Biochemist: The target is the bacterial acyl-coenzyme A thioesterase PaaI.

Target sequence: MDEKIKEAIIKKMESEPFPKKFGIKLIDVQKGYAKVAMTFTEDMGNMFGMVHGGALVALIDEAFEIASNSHGTIAVALNMNITYLATPPKGSRLTAEAKEFNKTKKTAAYDIRVTDGLNNLIATCQALVYRMDKPLPFLHLSP

Starting minibinder: SRHLTLQEMLREGLAIGAEAPNEEVPDSLFHQHDDAMIAYMEGKLSQADAVATIDELARKVRAAR

The predicted pose of the binder on its target:
């Protein structure tokens, strides 16, 4: 992976307000790959006290966004299809891994998996982006 | 002009590629679609003008067949 692209993505995510609302942290980014994590906090419970599907979507979307933009060009989400498989205990560390499994000039497809700290599968997602042949707007930021 | 959602406008770029002769679309046409979509998403281009741009690009691809 180009180190300039990697550093720009890390810096951009660290400044973004949305991931901060969920305490989402970037663990790793490589070409076509991203790993992010958050803690299942009390305020992420649904009406049954289980992890809220919206919190899982936030974590999944962050992994997907970083992986799809890892090539240094703009990618825009076309869809996500999420399957909710289990709920972890409150306080669990939730990790989302996004892996590219197909890429063309104009599209790319991703498999995203959410696990807890015991490697239980919490949710899965298959997602698609539309790819543009335009650099990410924050790549030319200079020190 | 007709009304399209953001997703429908993005997917029109795929249709432009599928209608191109010899499975090649001139890079300038893809770049023009990308530019229009970025301008629309940034609020610098109206939905109607973005759709008109997409329709003109599709017409150019069909005319080149």
């Amino acid at each position: 992976m180009d180190e300039k692209i990697k550093e720009a993505i890390i810096k951009k995510m660290e400044s973004e307000p949305f991931p901060k609302k969920f305490g989402i942290k970037l663990i790793d980014v490589q070409k076509g790959y991203a790993k992010v994590a958050m803690t299942f906090t009390e305020d992420m419970g649904n009406m049954f006290g289980m992890v809220h599907g919206g919190a899982l979507v936030a974590l999944i979307d962050e992994a997907f966004e970083i992986a799809s933009n890892s090539h240094g060009t703009i990618a825009v989400a076309l869809n996500m299809n999420i399957t909710y498989l289990a709920t972890p205990p409150k306080g669990s560390r939730l990790t989302a891994e996004a892996k590219e499994f197909n890429k063309t000039k104009k599209t790319a497809a991703y498999d995203i998996r959410v696990t807890d700290g015991l490697n239980n599968l919490i949710a899965t997602c298959q997602a698609l982006v539309y790819r543009m042949d335009k650099p990410l707007p924050f790549l030319h930021l200079s020190p | 002009s007709r009304h399209l959602t953001l997703q429908e406008m993005l997917r029109e770029g795929l249709a432009i590629g599928a209608e191109a002769p010899n499975e090649e679309v001139p890079d300038s046409l893809f770049h023009q679609h990308d530019d229009a979509m970025i301008a629309y998403m940034e609020g610098k281009l109206s939905q109607a003008d973005a759709v008109a741009t997409i329709d003109e690009l599709a017409r150019k691809v069909r005319a080149a067949r």

Structural biologist: All structures and binding effects here are model predictions, so experiments might disagree.

Biochemist: What do Q7Y, L14Y and I38Y do together?

Structural biologist: They are expected to hurt. In the parent, Q7 hydrogen-bonds to the backbone of target L78, L14 lies against target K106, T107 and Y130, and I38 meets target I74, M132 and K134. Three tyrosines may be too bulky, but the mutant cannot be placed reliably.

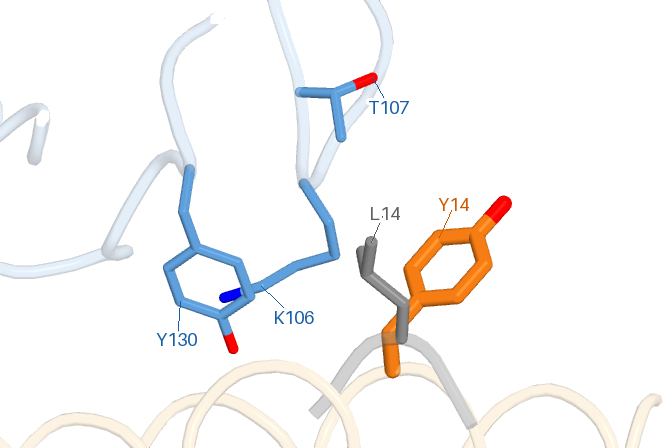
L14Y beside target K106, T107 and Y130, with the old side chain gray, the new orange and target residues blue. Dashes in these pictures mark polar contacts in a single prediction; the description keeps to bonds found in a majority of the models.

Biochemist: What about Q7W, L14F and D35Y?

Structural biologist: Predicted affinity is lower. The same two helix 1 positions grow, and helix 2 loses the acid that pairs with target K134. With the binding geometry uncertain, no single swap takes the blame.

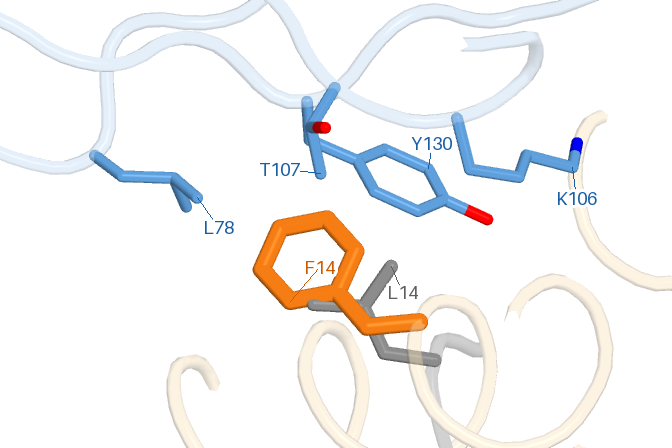
L14F with target L78, K106, T107 and Y130.

Biochemist: And F30Y alone?

Structural biologist: Predicted binding is about the same, so the parent stays. Either ring on helix 2 rests against target K105 and K106, and the hydroxyl seems to add little.

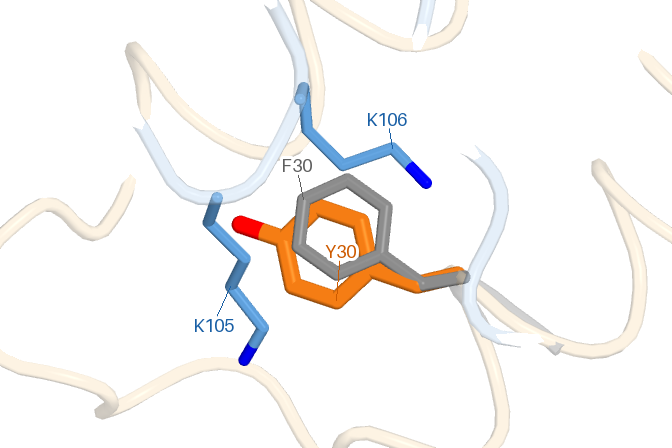
F30Y beside target K105 and K106.

Biochemist: How do G13Q, L14Y and D34F fare?

Structural biologist: This mutant is predicted to bind worse. Binder G13 only grazes target Y130, but D34 forms a salt bridge with target K106 and a hydrogen bond to the backbone of target D133. Phenylalanine can make neither, and no dependable pose emerges.

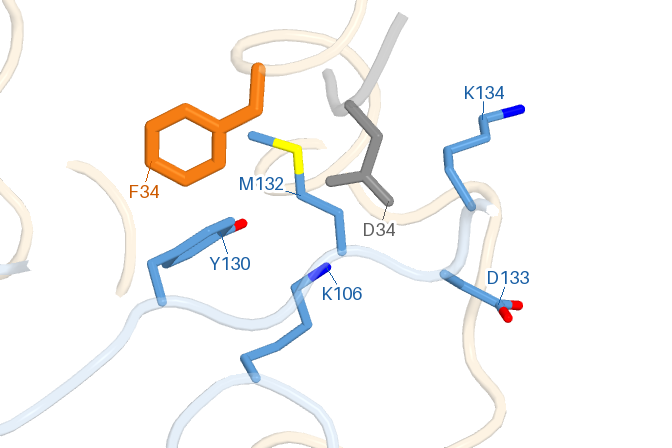
D34F overlaid on the parent's pose, with target K106, Y130, M132, D133 and K134.

Biochemist: What happens with S28A, H33F and D49S?

Structural biologist: Predicted binding is far stronger, and this becomes the parent. Binder positions 28 and 49 make no lasting target contact. F33 keeps histidine's packing against target Y130 but gives up its hydrogen bond, and binder D34 now bonds to that tyrosine instead. A nonpolar ring beside an acidic acceptor may suit Y130 better, even though hydrogen bonds to target L78 and D133 are lost. Still, the three swaps share the credit.

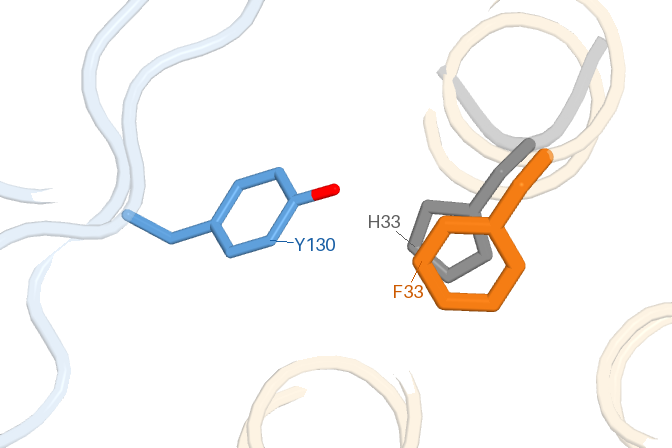
H33F beside target Y130.

Biochemist: From there, what of F30Q, D34S and D35P?

Structural biologist: They are expected to hurt badly. The mutant, which has no trustworthy pose, lacks the ring against target K106 and the acids paired with target K106 and K134. Proline may also distort helix 2.

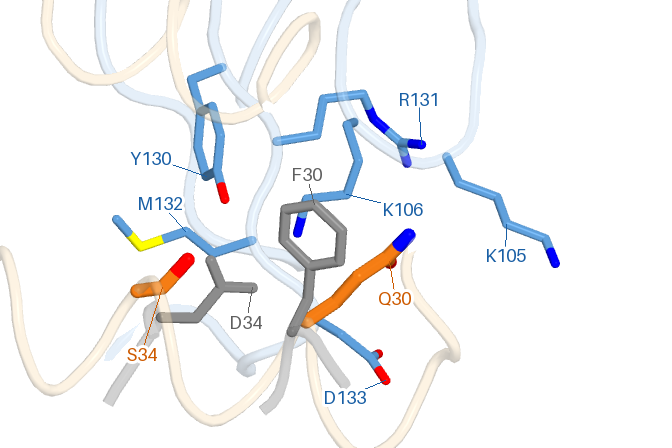
D34S and F30Q overlaid on the parent's pose, with target K105, K106 and Y130 through D133.

Biochemist: And A58G?

Structural biologist: Predicted affinity hardly moves, and alanine stays. This helix 3 position has no steady hold on the target with either residue.

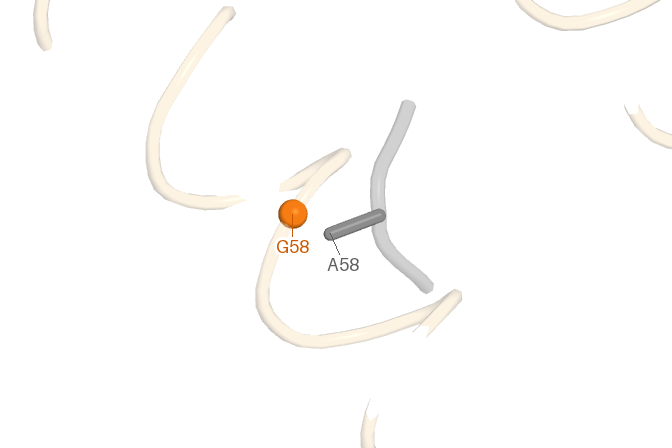
A58G, with no target residue near enough to draw.

Biochemist: What do R11H, L14V and F33G give?

Structural biologist: A mutant far less likely to bind, by the model. The parent's R11 hydrogen-bonds to the backbone of target L78, while its L14 and F33 both touch target Y130. Shorter side chains plausibly leave that patch uncovered, though the new arrangement is unclear.

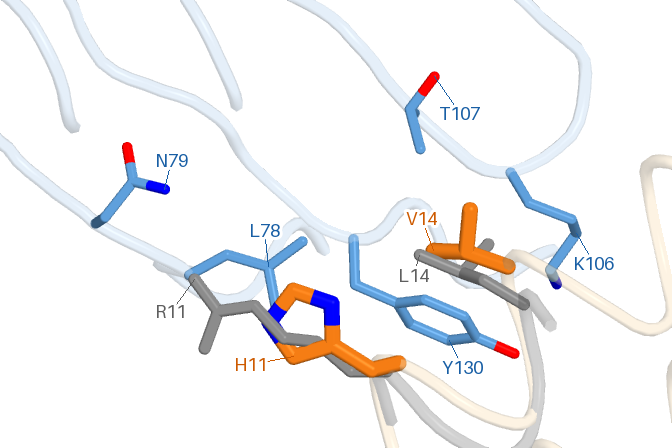
L14V and R11H with target L78, N79, K106, T107 and Y130.

Biochemist: How about L10F?

Structural biologist: Predicted binding is weaker. From helix 1, L10 sits against the target's strand residues V76, L78 and Y130. Phenylalanine keeps those and reaches target M132, but binder R11 and I38 lose their packing against target L78 and I74, respectively. The larger ring may unsettle its neighbours.

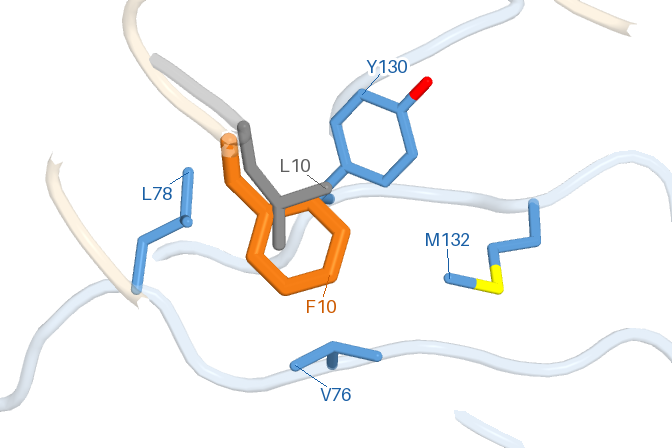
L10F with target V76, L78, Y130 and M132.

Biochemist: And L10Q, D27N and F33N?

Structural biologist: Predicted affinity is much lower. D27N removes a like charge near target D133, but the other swaps put polar amides where nonpolar side chains covered target V76, L78 and Y130. That probably outweighs any relief, although no reliable pose confirms it.

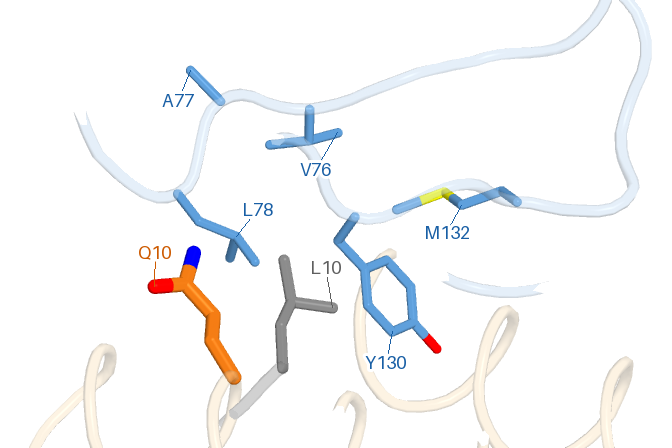
L10Q with target V76, A77, L78, Y130 and M132.

Biochemist: What comes of P21A, A28E and I38V?

Structural biologist: The mutant is predicted to bind worse. Binder positions 21, in a loop, and 28 do not engage the target. Valine, a carbon shorter than isoleucine, no longer reaches target I74, and binder F30 slips off target K106. Those losses may matter, but no swap is isolated.

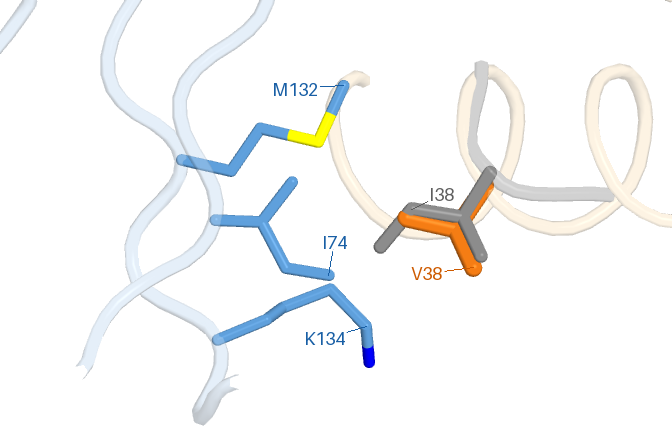
I38V with target I74, M132 and K134.

Biochemist: What about P26R, F30Y and V51I?

Structural biologist: They are expected to help, and all three carry forward. Binder Y30 keeps the contact with target K106, while neither R26 nor I51 settles against the target. Elsewhere, binder E23 gains a salt bridge to target K105. Since F30Y alone was neutral earlier, replacing the helix 2 proline might contribute, but that is only an inference.

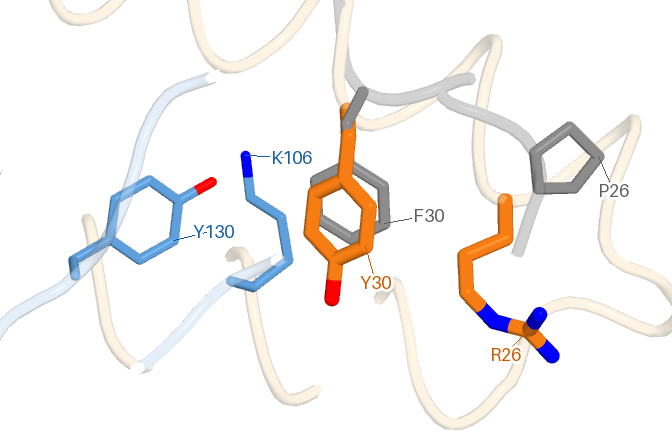
F30Y and P26R with target K106 and Y130.

Biochemist: How does A58G do in this parent?

Structural biologist: Predicted binding is again essentially unchanged, and the swap is dropped. The position remains outside the interface.

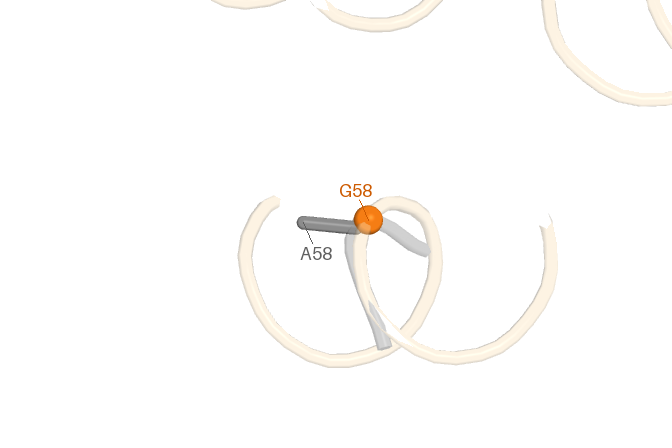
A58G, without any target residue in drawing range.

Biochemist: And D34L?

Structural biologist: Predicted binding is far weaker, with no credible pose. Leucine is similar in size to aspartate but can neither pair with target K106 nor accept a hydrogen bond from target Y130. As a lone swap, it suggests those polar links are central.

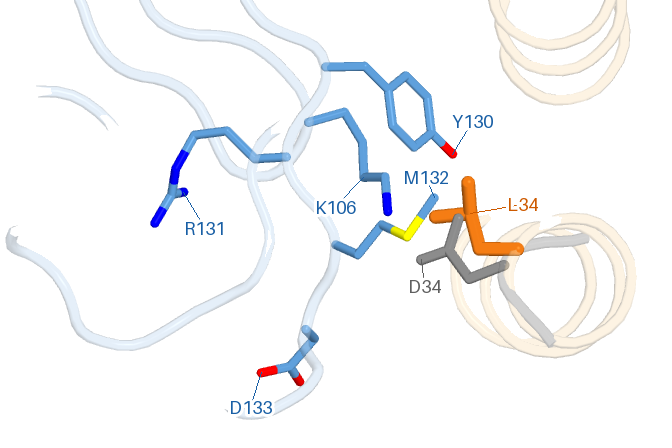
D34L overlaid on the parent's pose, with target K106 and Y130 through D133.

Biochemist: What does L29F do?

Structural biologist: Predicted affinity is higher, making this the parent. Neither residue holds a target contact, but the next residue on helix 2, Y30, now also leans on target Y130. The phenylalanine may act indirectly by positioning that ring.

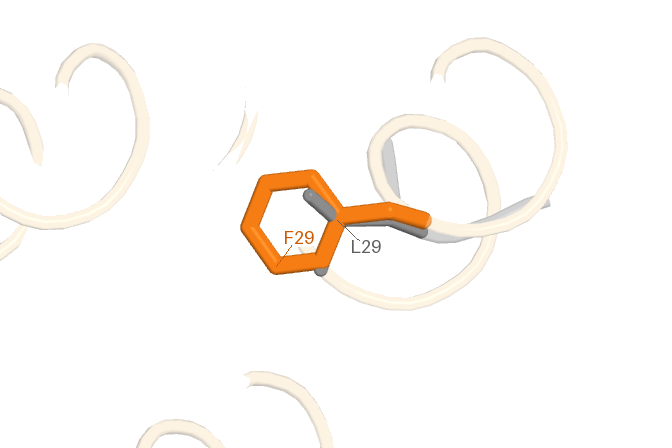
L29F, with no target residue close enough to show.

Biochemist: How about L10I, E23R and D35P?

Structural biologist: By the model, this mutant is less likely to bind. Isoleucine keeps leucine's partners, though binder R11 stops packing against target L78. The salt bridges to target K105 and K134 both disappear, a plausible cause that cannot be separated from the packing change or proline's effect on the helix.

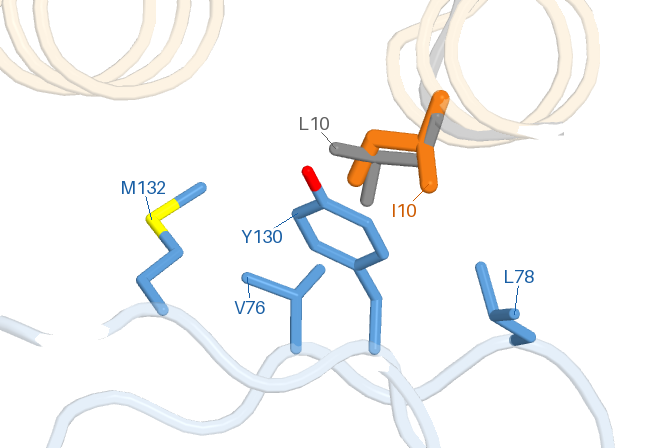
L10I with target V76, L78, Y130 and M132.

Biochemist: And I38F?

Structural biologist: Predicted affinity is about level, so isoleucine stays. The ring retains target I74 and K134 but loses M132, while binder D34 gains a hydrogen bond to the backbone of target D133. The changes may offset each other.

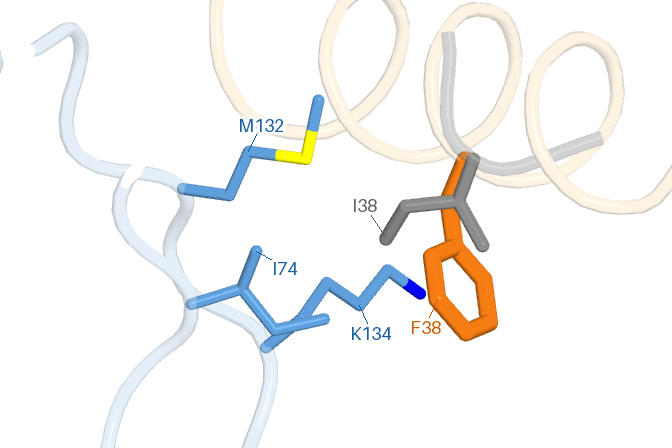
I38F with target I74, M132 and K134.

Biochemist: What happens with F33Y?

Structural biologist: It is expected to hurt. The ring still meets target Y130, but binder Y30 loses its own contact there. The added hydroxyl may fit poorly among these neighbouring rings.

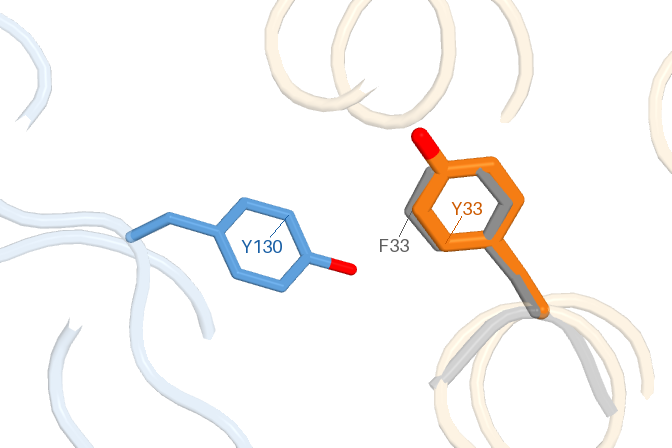
F33Y beside target Y130.

Biochemist: And Y30L?

Structural biologist: That mutant is predicted to bind worse. Leucine still touches target K106, as binder L14 now does, but misses target Y130. An aromatic ring seems better able to span both.

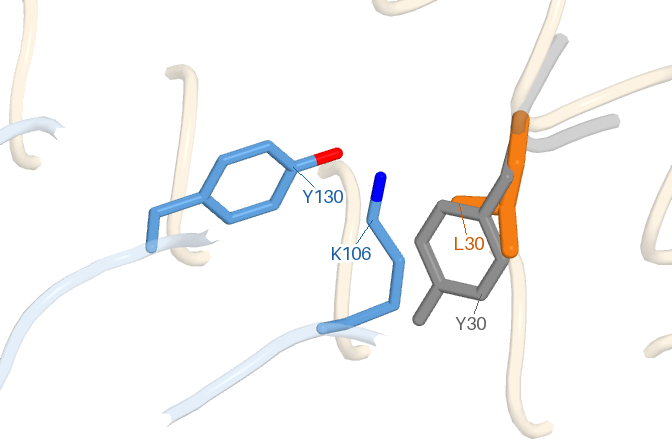
Y30L with target K106 and Y130.

Biochemist: Which design comes out best overall?

Structural biologist: The one carrying P26R, S28A, L29F, F30Y, H33F, D49S and V51I. It is predicted to bind far better than the start, with a confidently modelled interface.

Final sequence: SRHLTLQEMLREGLAIGAEAPNEEVRDAFYHQFDDAMIAYMEGKLSQASAIATIDELARKVRAAR

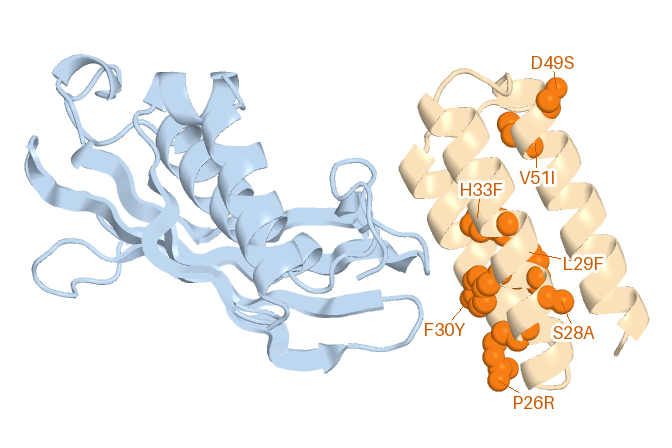
The final complex, with the target pale blue, the binder pale orange and side chains changed from the start as orange spheres.

Biochemist: So what does this target want from a binder?

Structural biologist: The predictions favor a closely fitted nonpolar cover over the target's strands, edged with acids. Binder L10, L14, Y30 and F33 surround target Y130. Leucine is preferred to phenylalanine at 10, a ring to leucine at 30, and phenylalanine to tyrosine at 33, with F29 apparently helping indirectly. Binder Q7 and R11 hydrogen-bond to the target backbone at A77 and L78. Binder I38 and M41 extend the cover over target M132, and position 38 also tolerates phenylalanine.

Among the binder's acids, D34 has the clearest support, linking target K106 and Y130, while E23 and D27 pair with target K105 and D35 with target K134. The predictions argue against trading D34 for a nonpolar residue. Less certainly, since those swaps came in groups, they also disfavor removing the outer salt bridges, adding proline to helix 2, putting aromatics at binder positions 7 and 14, and making the nonpolar contacts smaller or polar.